Engineer: How does a small helical binder cover a surface where aromatic and aliphatic side chains lie among charged ones? The target is a BlaI/MecI/CopY family transcriptional regulator from Eubacteriales, possibly just one domain.

Target sequence: MKDCRLTEAETKFAEIIWANGPLKSSELVRLCEGSLNWKKSTTYTMLKRLEDKGIFQNENGLVRSLIGKEDFYAEQSKQFVAETFEGSLPRFVAAFARRKKLSEKEIDELQKLIDEHRGE

Starting minibinder, 66 residues: SNRVRRDLEKAAEMLLAIRLEMLETGDREAVRARIRAFVEYLEANGVIKEHAIEFLDDFVEELRKQ

Modelled complex:
Amino acid sequence: MKDCRLTEAETKFAEIIWANGPLKSSELVRLCEGSLNWKKSTTYTMLKRLEDKGIFQNENGLVRSLIGKEDFYAEQSKQFVAETFEGSLPRFVAAFARRKKLSEKEIDELQKLIDEHRGE
Amino acid sequence: SNRVRRDLEKAAEMLLAIRLEMLETGDREAVRARIRAFVEYLEANGVIKEHAIEFLDDFVEELRKQ
Repeated sequence: MKDCRLTEAETKFAEIIWANGPLKSSELVRLCEGSLNWKKSTTYTMLKRLEDKGIFQNENGLVRSLIGKEDFYAEQSKQFVAETFEGSLPRFVAAFARRKKLSEKEIDELQKLIDEHRGE
Repeated sequence: SNRVRRDLEKAAEMLLAIRLEMLETGDREAVRARIRAFVEYLEANGVIKEHAIEFLDDFVEELRKQ
């Protein structure tokens, strides 16, 4: 799965499928009309989009999950962290560089405290 | 987007606070409280604990490179 970031609308749609699936695409259309006030065409466009992302599959009108809800959110969590690290960490570090550096001993102690929280 | 940028700025502020607490006081309980607050913030934004801790590990690794 290349990109697990979803818009709010895509998330609401995915939640409907995870809660009610596997299900017929005609039933999905009715659910989205009722809860999201979507036209039929909107539902199919969105289903195709999330199918292209590898989250769901529409096989002959049967819609099923390729990735479970919990696994998807775990991957989204991982992607959020990765984006922060890769895109913004140099900026975080630059902001810190204006101040006195931690010693190796202080860094080791900080890591120890992080490790203790991991065990909680 | 505005939401993504705001989340990153808050995370940076909390990491700075962790670093500053360690640097200026070294108070174990105060630093632990700030670590907990950071993890709770990320969890409130949909990040599972294990990944928030990995973020802290990566942050420490960046500090070592300086």

Analyst: It has to bury the greasy groups while leaving the charges paired or in water. All structures and binding effects here are computed estimates that only experiments could confirm. Each round is compared with the parent sequence, the best design up to that point.

Engineer: What happens with Phe59 to Glu, in the binder's third helix?

Analyst: It ranks lower. Phe59 rests against target Phe96, whereas the Glu variant cannot be placed reliably. A charge probably suits this aromatic surface poorly.

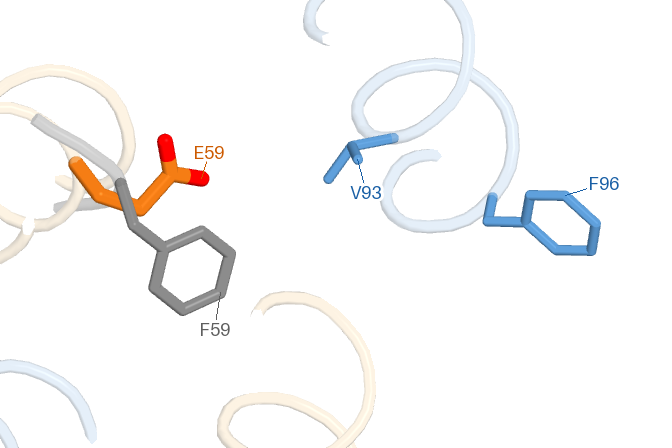
Phe59 to Glu near target Val93 and Phe96, with the old side chain gray, the new one orange and target residues blue. Here and below, any dashes link polar atoms that lie close in one sampled model; only those that persist from model to model count as bonds in the text.

Engineer: And Asp58 to Leu, next door?

Analyst: The ranking is about level, so Asp stays. Either side chain touches target Phe85, and a greasier one brings no evident benefit.

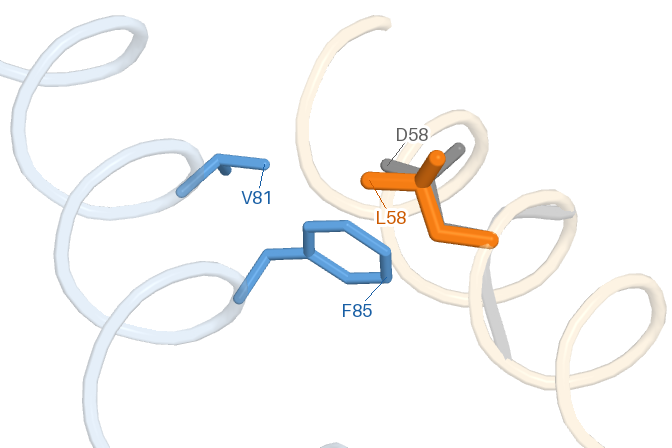
Asp58 to Leu beside target Val81 and Phe85.

Engineer: What about Arg19 to Glu, in the first helix?

Analyst: It is predicted to be tolerated, but is not kept. Arg19 contacts target Phe96 and Leu102 and hydrogen-bonds to the backbone of Lys100. Glu retains only Leu102, suggesting the other contacts are dispensable here.

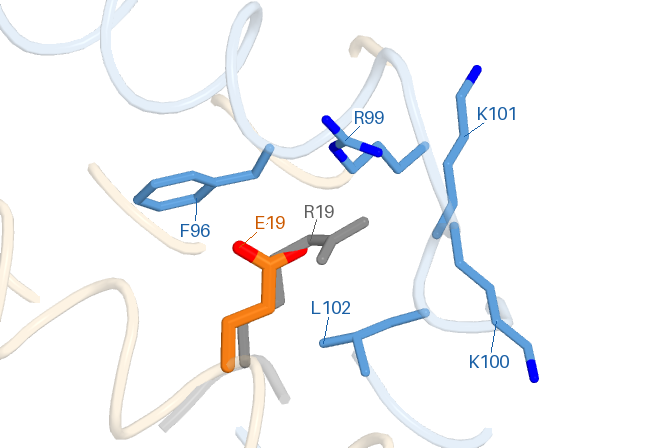
Arg19 to Glu with target Phe96, Lys100 and Leu102.

Engineer: How does Leu16 to Thr fare, in the same helix?

Analyst: It makes little difference, and the parent sequence stands. The smaller Thr still reaches target Phe96, as Leu does.

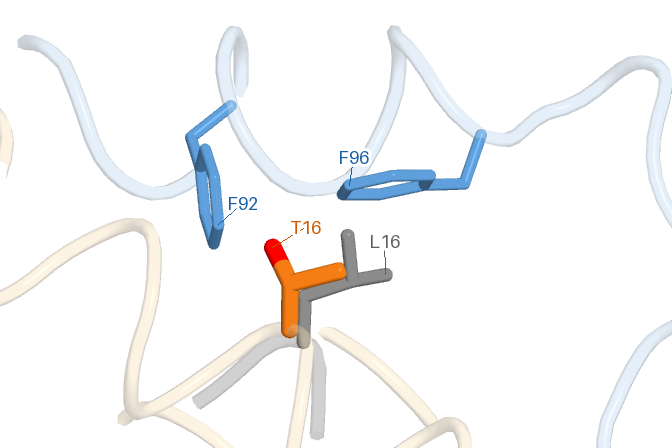
Leu16 to Thr near target Phe92 and Phe96.

Engineer: And Arg28 to Met, in the second helix?

Analyst: That underperforms in silico. Arg28 forms salt bridges with target Glu109 and Glu116 and lies against Leu113, while Met yields no dependable binding arrangement. Lost charge pairing might contribute, but the cause is uncertain.

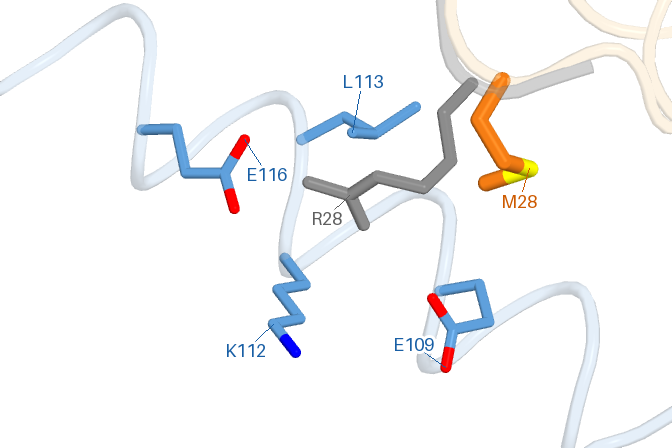
Arg28 to Met among target Glu109, Leu113 and Glu116.

Engineer: What does Leu16 to Glu do?

Analyst: It ranks far higher and becomes the parent sequence. Glu touches target Phe96 just as Leu does, and the only addition elsewhere is binder Asp58 approaching the like-charged target Glu86, so the contacts do not explain the gain. Attraction to nearby target Arg99, which neither Leu nor Thr could offer, is one possibility.

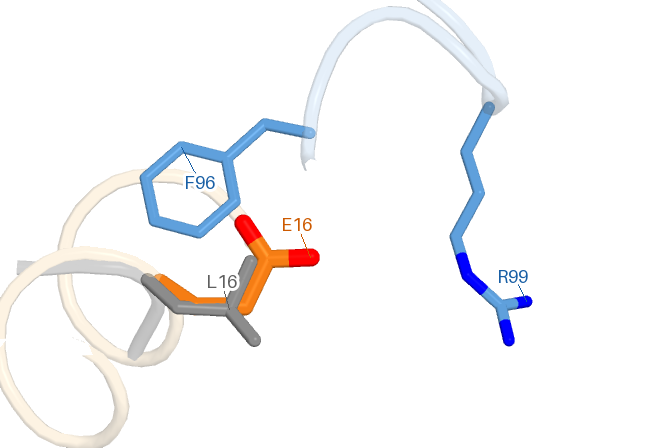
Leu16 to Glu beside target Phe96 and Arg99.

Engineer: How about His51 to Ser, in the third helix?

Analyst: The modelled interface deteriorates. His51 fits against target Ala74, Ser77 and Lys78, hydrogen-bonding to Ser77 and the Lys78 backbone. Its replacement touches only Ser77 and makes neither bond, probably because it is too short.

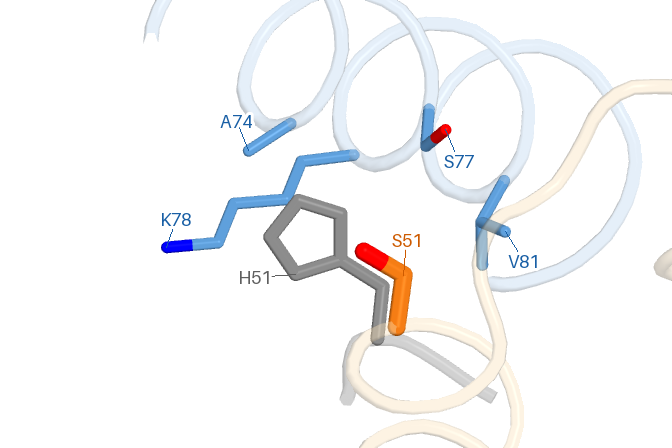
His51 to Ser with target Ala74, Ser77 and Lys78.

Engineer: And Lys49 to Arg, at the start of that helix?

Analyst: The rank hardly moves, so Lys remains. It hydrogen-bonds to the target backbone at His117 and Glu120, while Arg bonds to His117 and the Arg118 backbone. Either long, positive donor seems to serve.

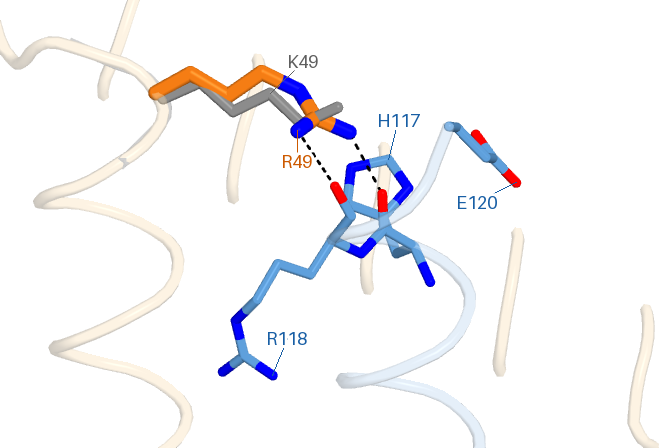
Lys49 to Arg near target His117, Arg118 and Glu120.

Engineer: What comes of Leu8 to Pro, in the first helix?

Analyst: It ranks about the same and is not adopted. Leu8 sits against target Thr84 and Phe85, which Pro only grazes. Binder Glu16 gains a salt bridge to target Arg99, perhaps offsetting the looser fit and proline's usual strain on a helix.

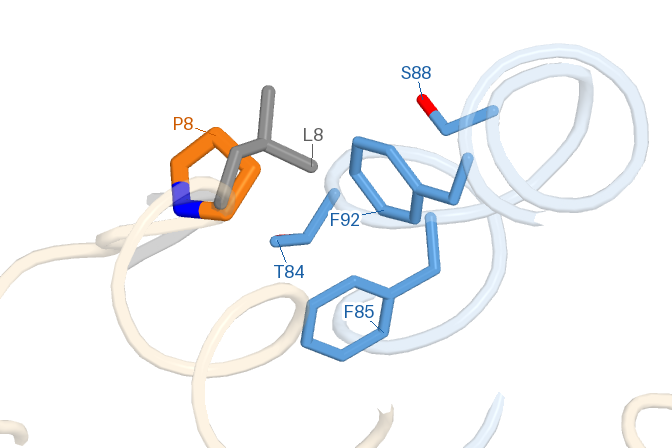
Leu8 to Pro beside target Thr84, Phe85 and Phe92.

Engineer: And Arg36 to Lys, in the second helix?

Analyst: The prediction is neutral, and Arg stays. Both side chains lean on target His117. The bridge from binder Glu16 to target Arg99 appears again without lifting the rank.

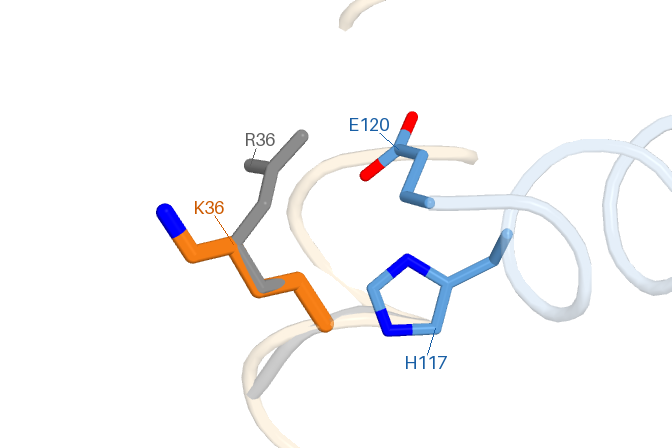
Arg36 to Lys with target His117 and Glu120.

Engineer: What about Arg28 to His?

Analyst: It is predicted to be tolerated, without displacing the parent sequence. His touches target Glu109 and Leu113 but gives up both salt bridges. It also avoids Arg's closeness to the positive target Lys112, which may compensate.

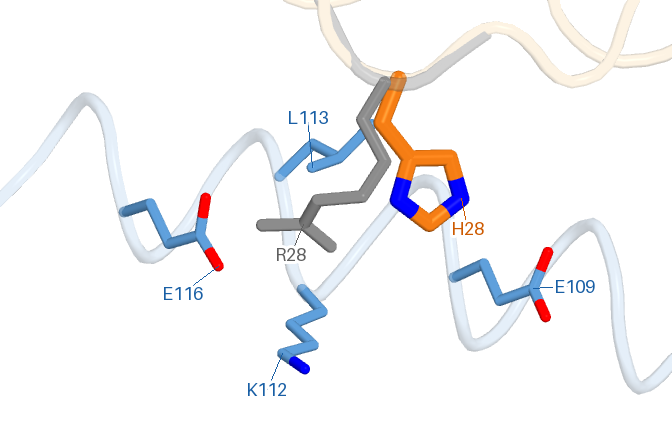
Arg28 to His among target Glu109, Lys112, Leu113 and Glu116.

Engineer: And Arg28 to Thr?

Analyst: That also ranks level, so Arg is retained. Thr keeps only the contact with target Leu113, so the salt bridges look optional in this parent sequence. Met was assessed before binder Glu16 arrived, and its poorer result may reflect that background or its own shape.

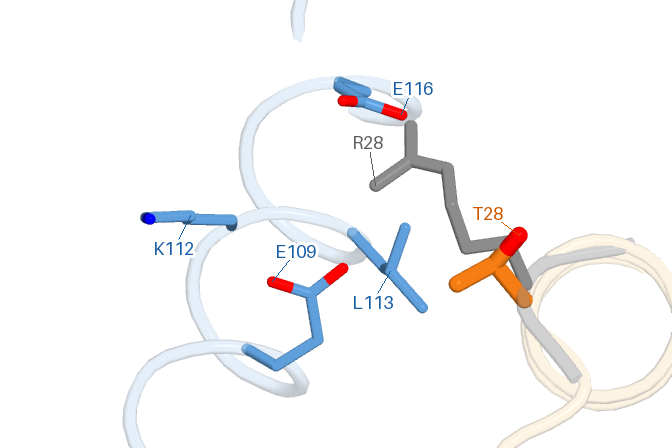
Arg28 to Thr near target Glu109, Leu113 and Glu116.

Engineer: How does Val4 to Gln do, early in the first helix?

Analyst: There is no appreciable change, and Val stays. It only brushes target Thr84, and Gln skims Glu83 and Thr84 just as lightly, as expected at the rim of an interface.

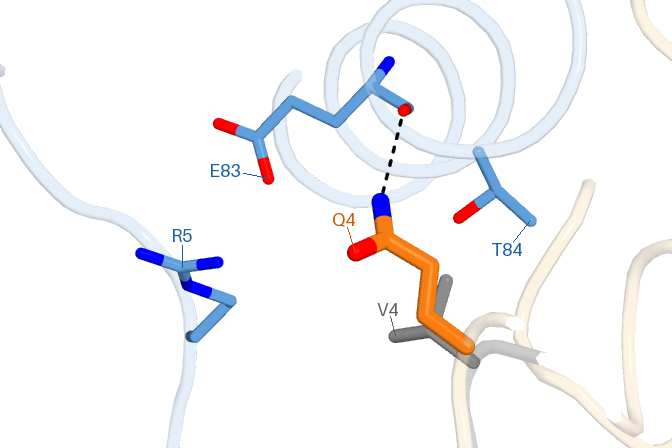
Val4 to Gln beside target Glu83 and Thr84.

Engineer: What about Glu16 to Phe?

Analyst: This substitution is predicted to be damaging. Both residues meet target Phe96, but with Phe, binder Leu63 loses contact with target Ile107. Taken with Leu and Thr, this suggests that negative charge matters more here than hydrophobic bulk.

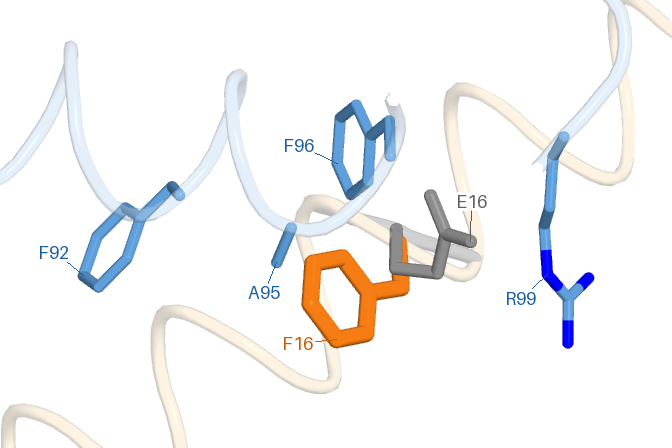
Glu16 to Phe with target Phe92, Phe96 and Arg99.

Engineer: And Asp7 to Val, also in the first helix?

Analyst: The modelled interface improves, and Val7 joins Glu16 in the parent sequence. Asp lies against target Phe85, whereas Val meets Phe80. Binder Val4, Leu8 and Ile48 also gain contacts with target Thr84, Phe92 and Ala74, respectively. A nonpolar group is probably easier to bury among these rings than a carboxylate.

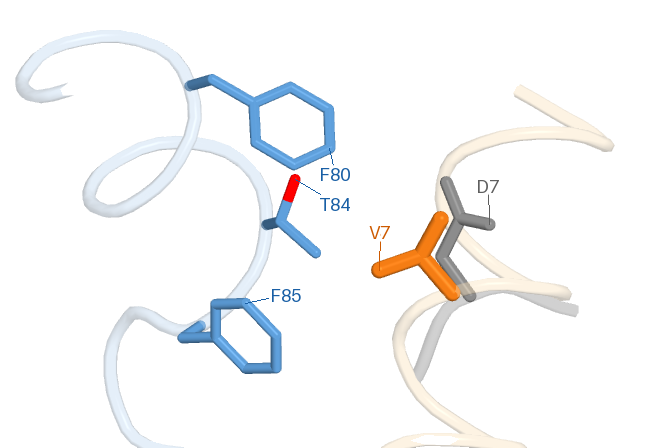
Asp7 to Val near target Phe80, Thr84 and Phe85.

Engineer: What does Phe55 to Val do, in the third helix?

Analyst: It outperforms the parent sequence in silico and is carried forward. Phe touches target Phe85 and Leu89, while Val keeps only Phe85. Elsewhere, binder Val4, Leu8 and Lys49 gain contacts as Leu15 and Phe59 lose some. The smaller residue may let the helices settle differently, though this mixed exchange gives no clear cause.

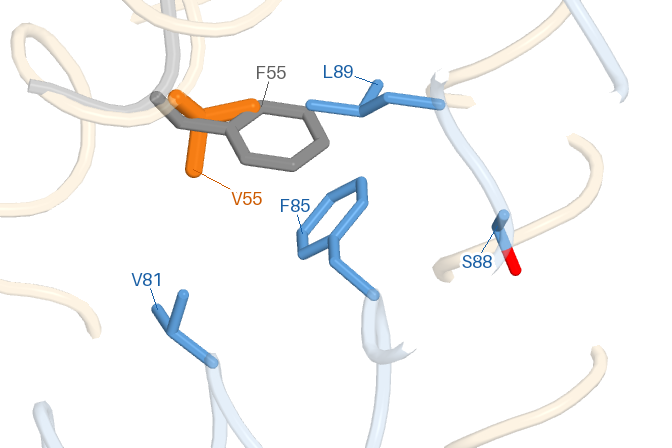
Phe55 to Val beside target Phe85 and Leu89.

Engineer: And Asp57 to Ser, in the same helix?

Analyst: The two rank about equally, so Asp remains. Ser preserves the hydrogen bond to target Gln111, dropping both a salt bridge to Arg118 and a close approach to the negative Asp115. Those effects may cancel.

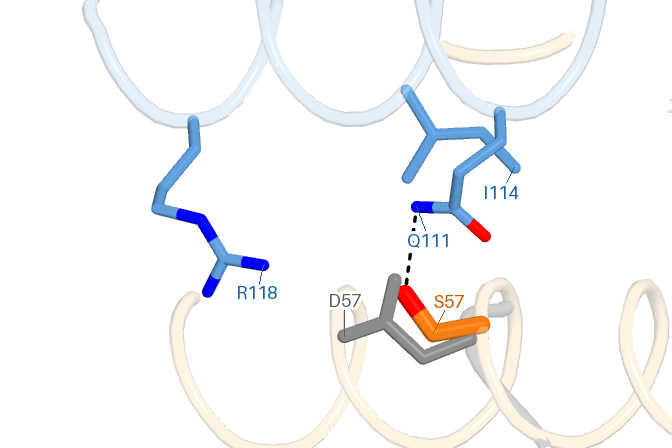
Asp57 to Ser with target Gln111, Ile114 and Arg118.

Engineer: Which design ranks highest overall?

Analyst: The one combining Leu16 to Glu, Asp7 to Val and Phe55 to Val. It ranks far above the start, and its interface is predicted with confidence.

Its sequence: SNRVRRVLEKAAEMLEAIRLEMLETGDREAVRARIRAFVEYLEANGVIKEHAIEVLDDFVEELRKQ

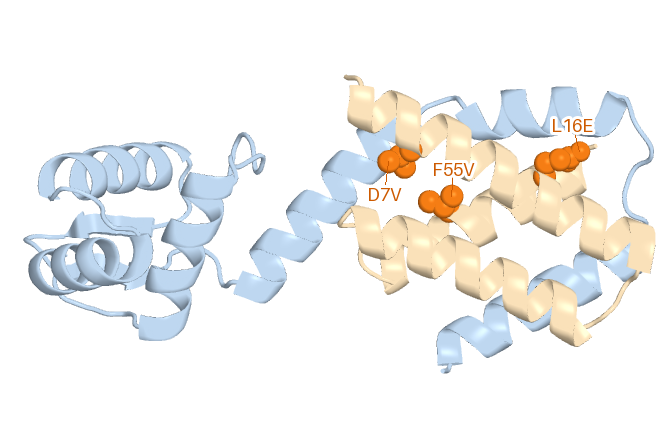
The whole final complex, with the target pale blue, the binder pale orange and side chains that differ from the start as orange spheres.

Engineer: So what does this target want from a binder?

Analyst: The predictions favor Glu at binder position 16, beside target Phe96 and near Arg99, which brings the largest gain. They also favor compact nonpolar residues at binder positions 7 and 55, facing target Phe80 and Phe85. Worth retaining are the binder's Phe59, against target Val93 and Phe96, and His51, with the reach to hydrogen-bond to target Ser77 and Lys78. Binder Met22, Ile35, Leu56 and Val60 cover target Leu110, Leu113 and Ile114 in the model, though no substitution tests them.

The predictions argue against Glu at binder position 59, Ser at 51, and Leu, Thr or Phe in place of Glu16. Met at 28 also warrants caution, although His and Thr are tolerated there. Individual polar contacts from binder positions 19, 28 and 57 appear negotiable, so a salt bridge or hydrogen bond in a model need not be essential to predicted binding.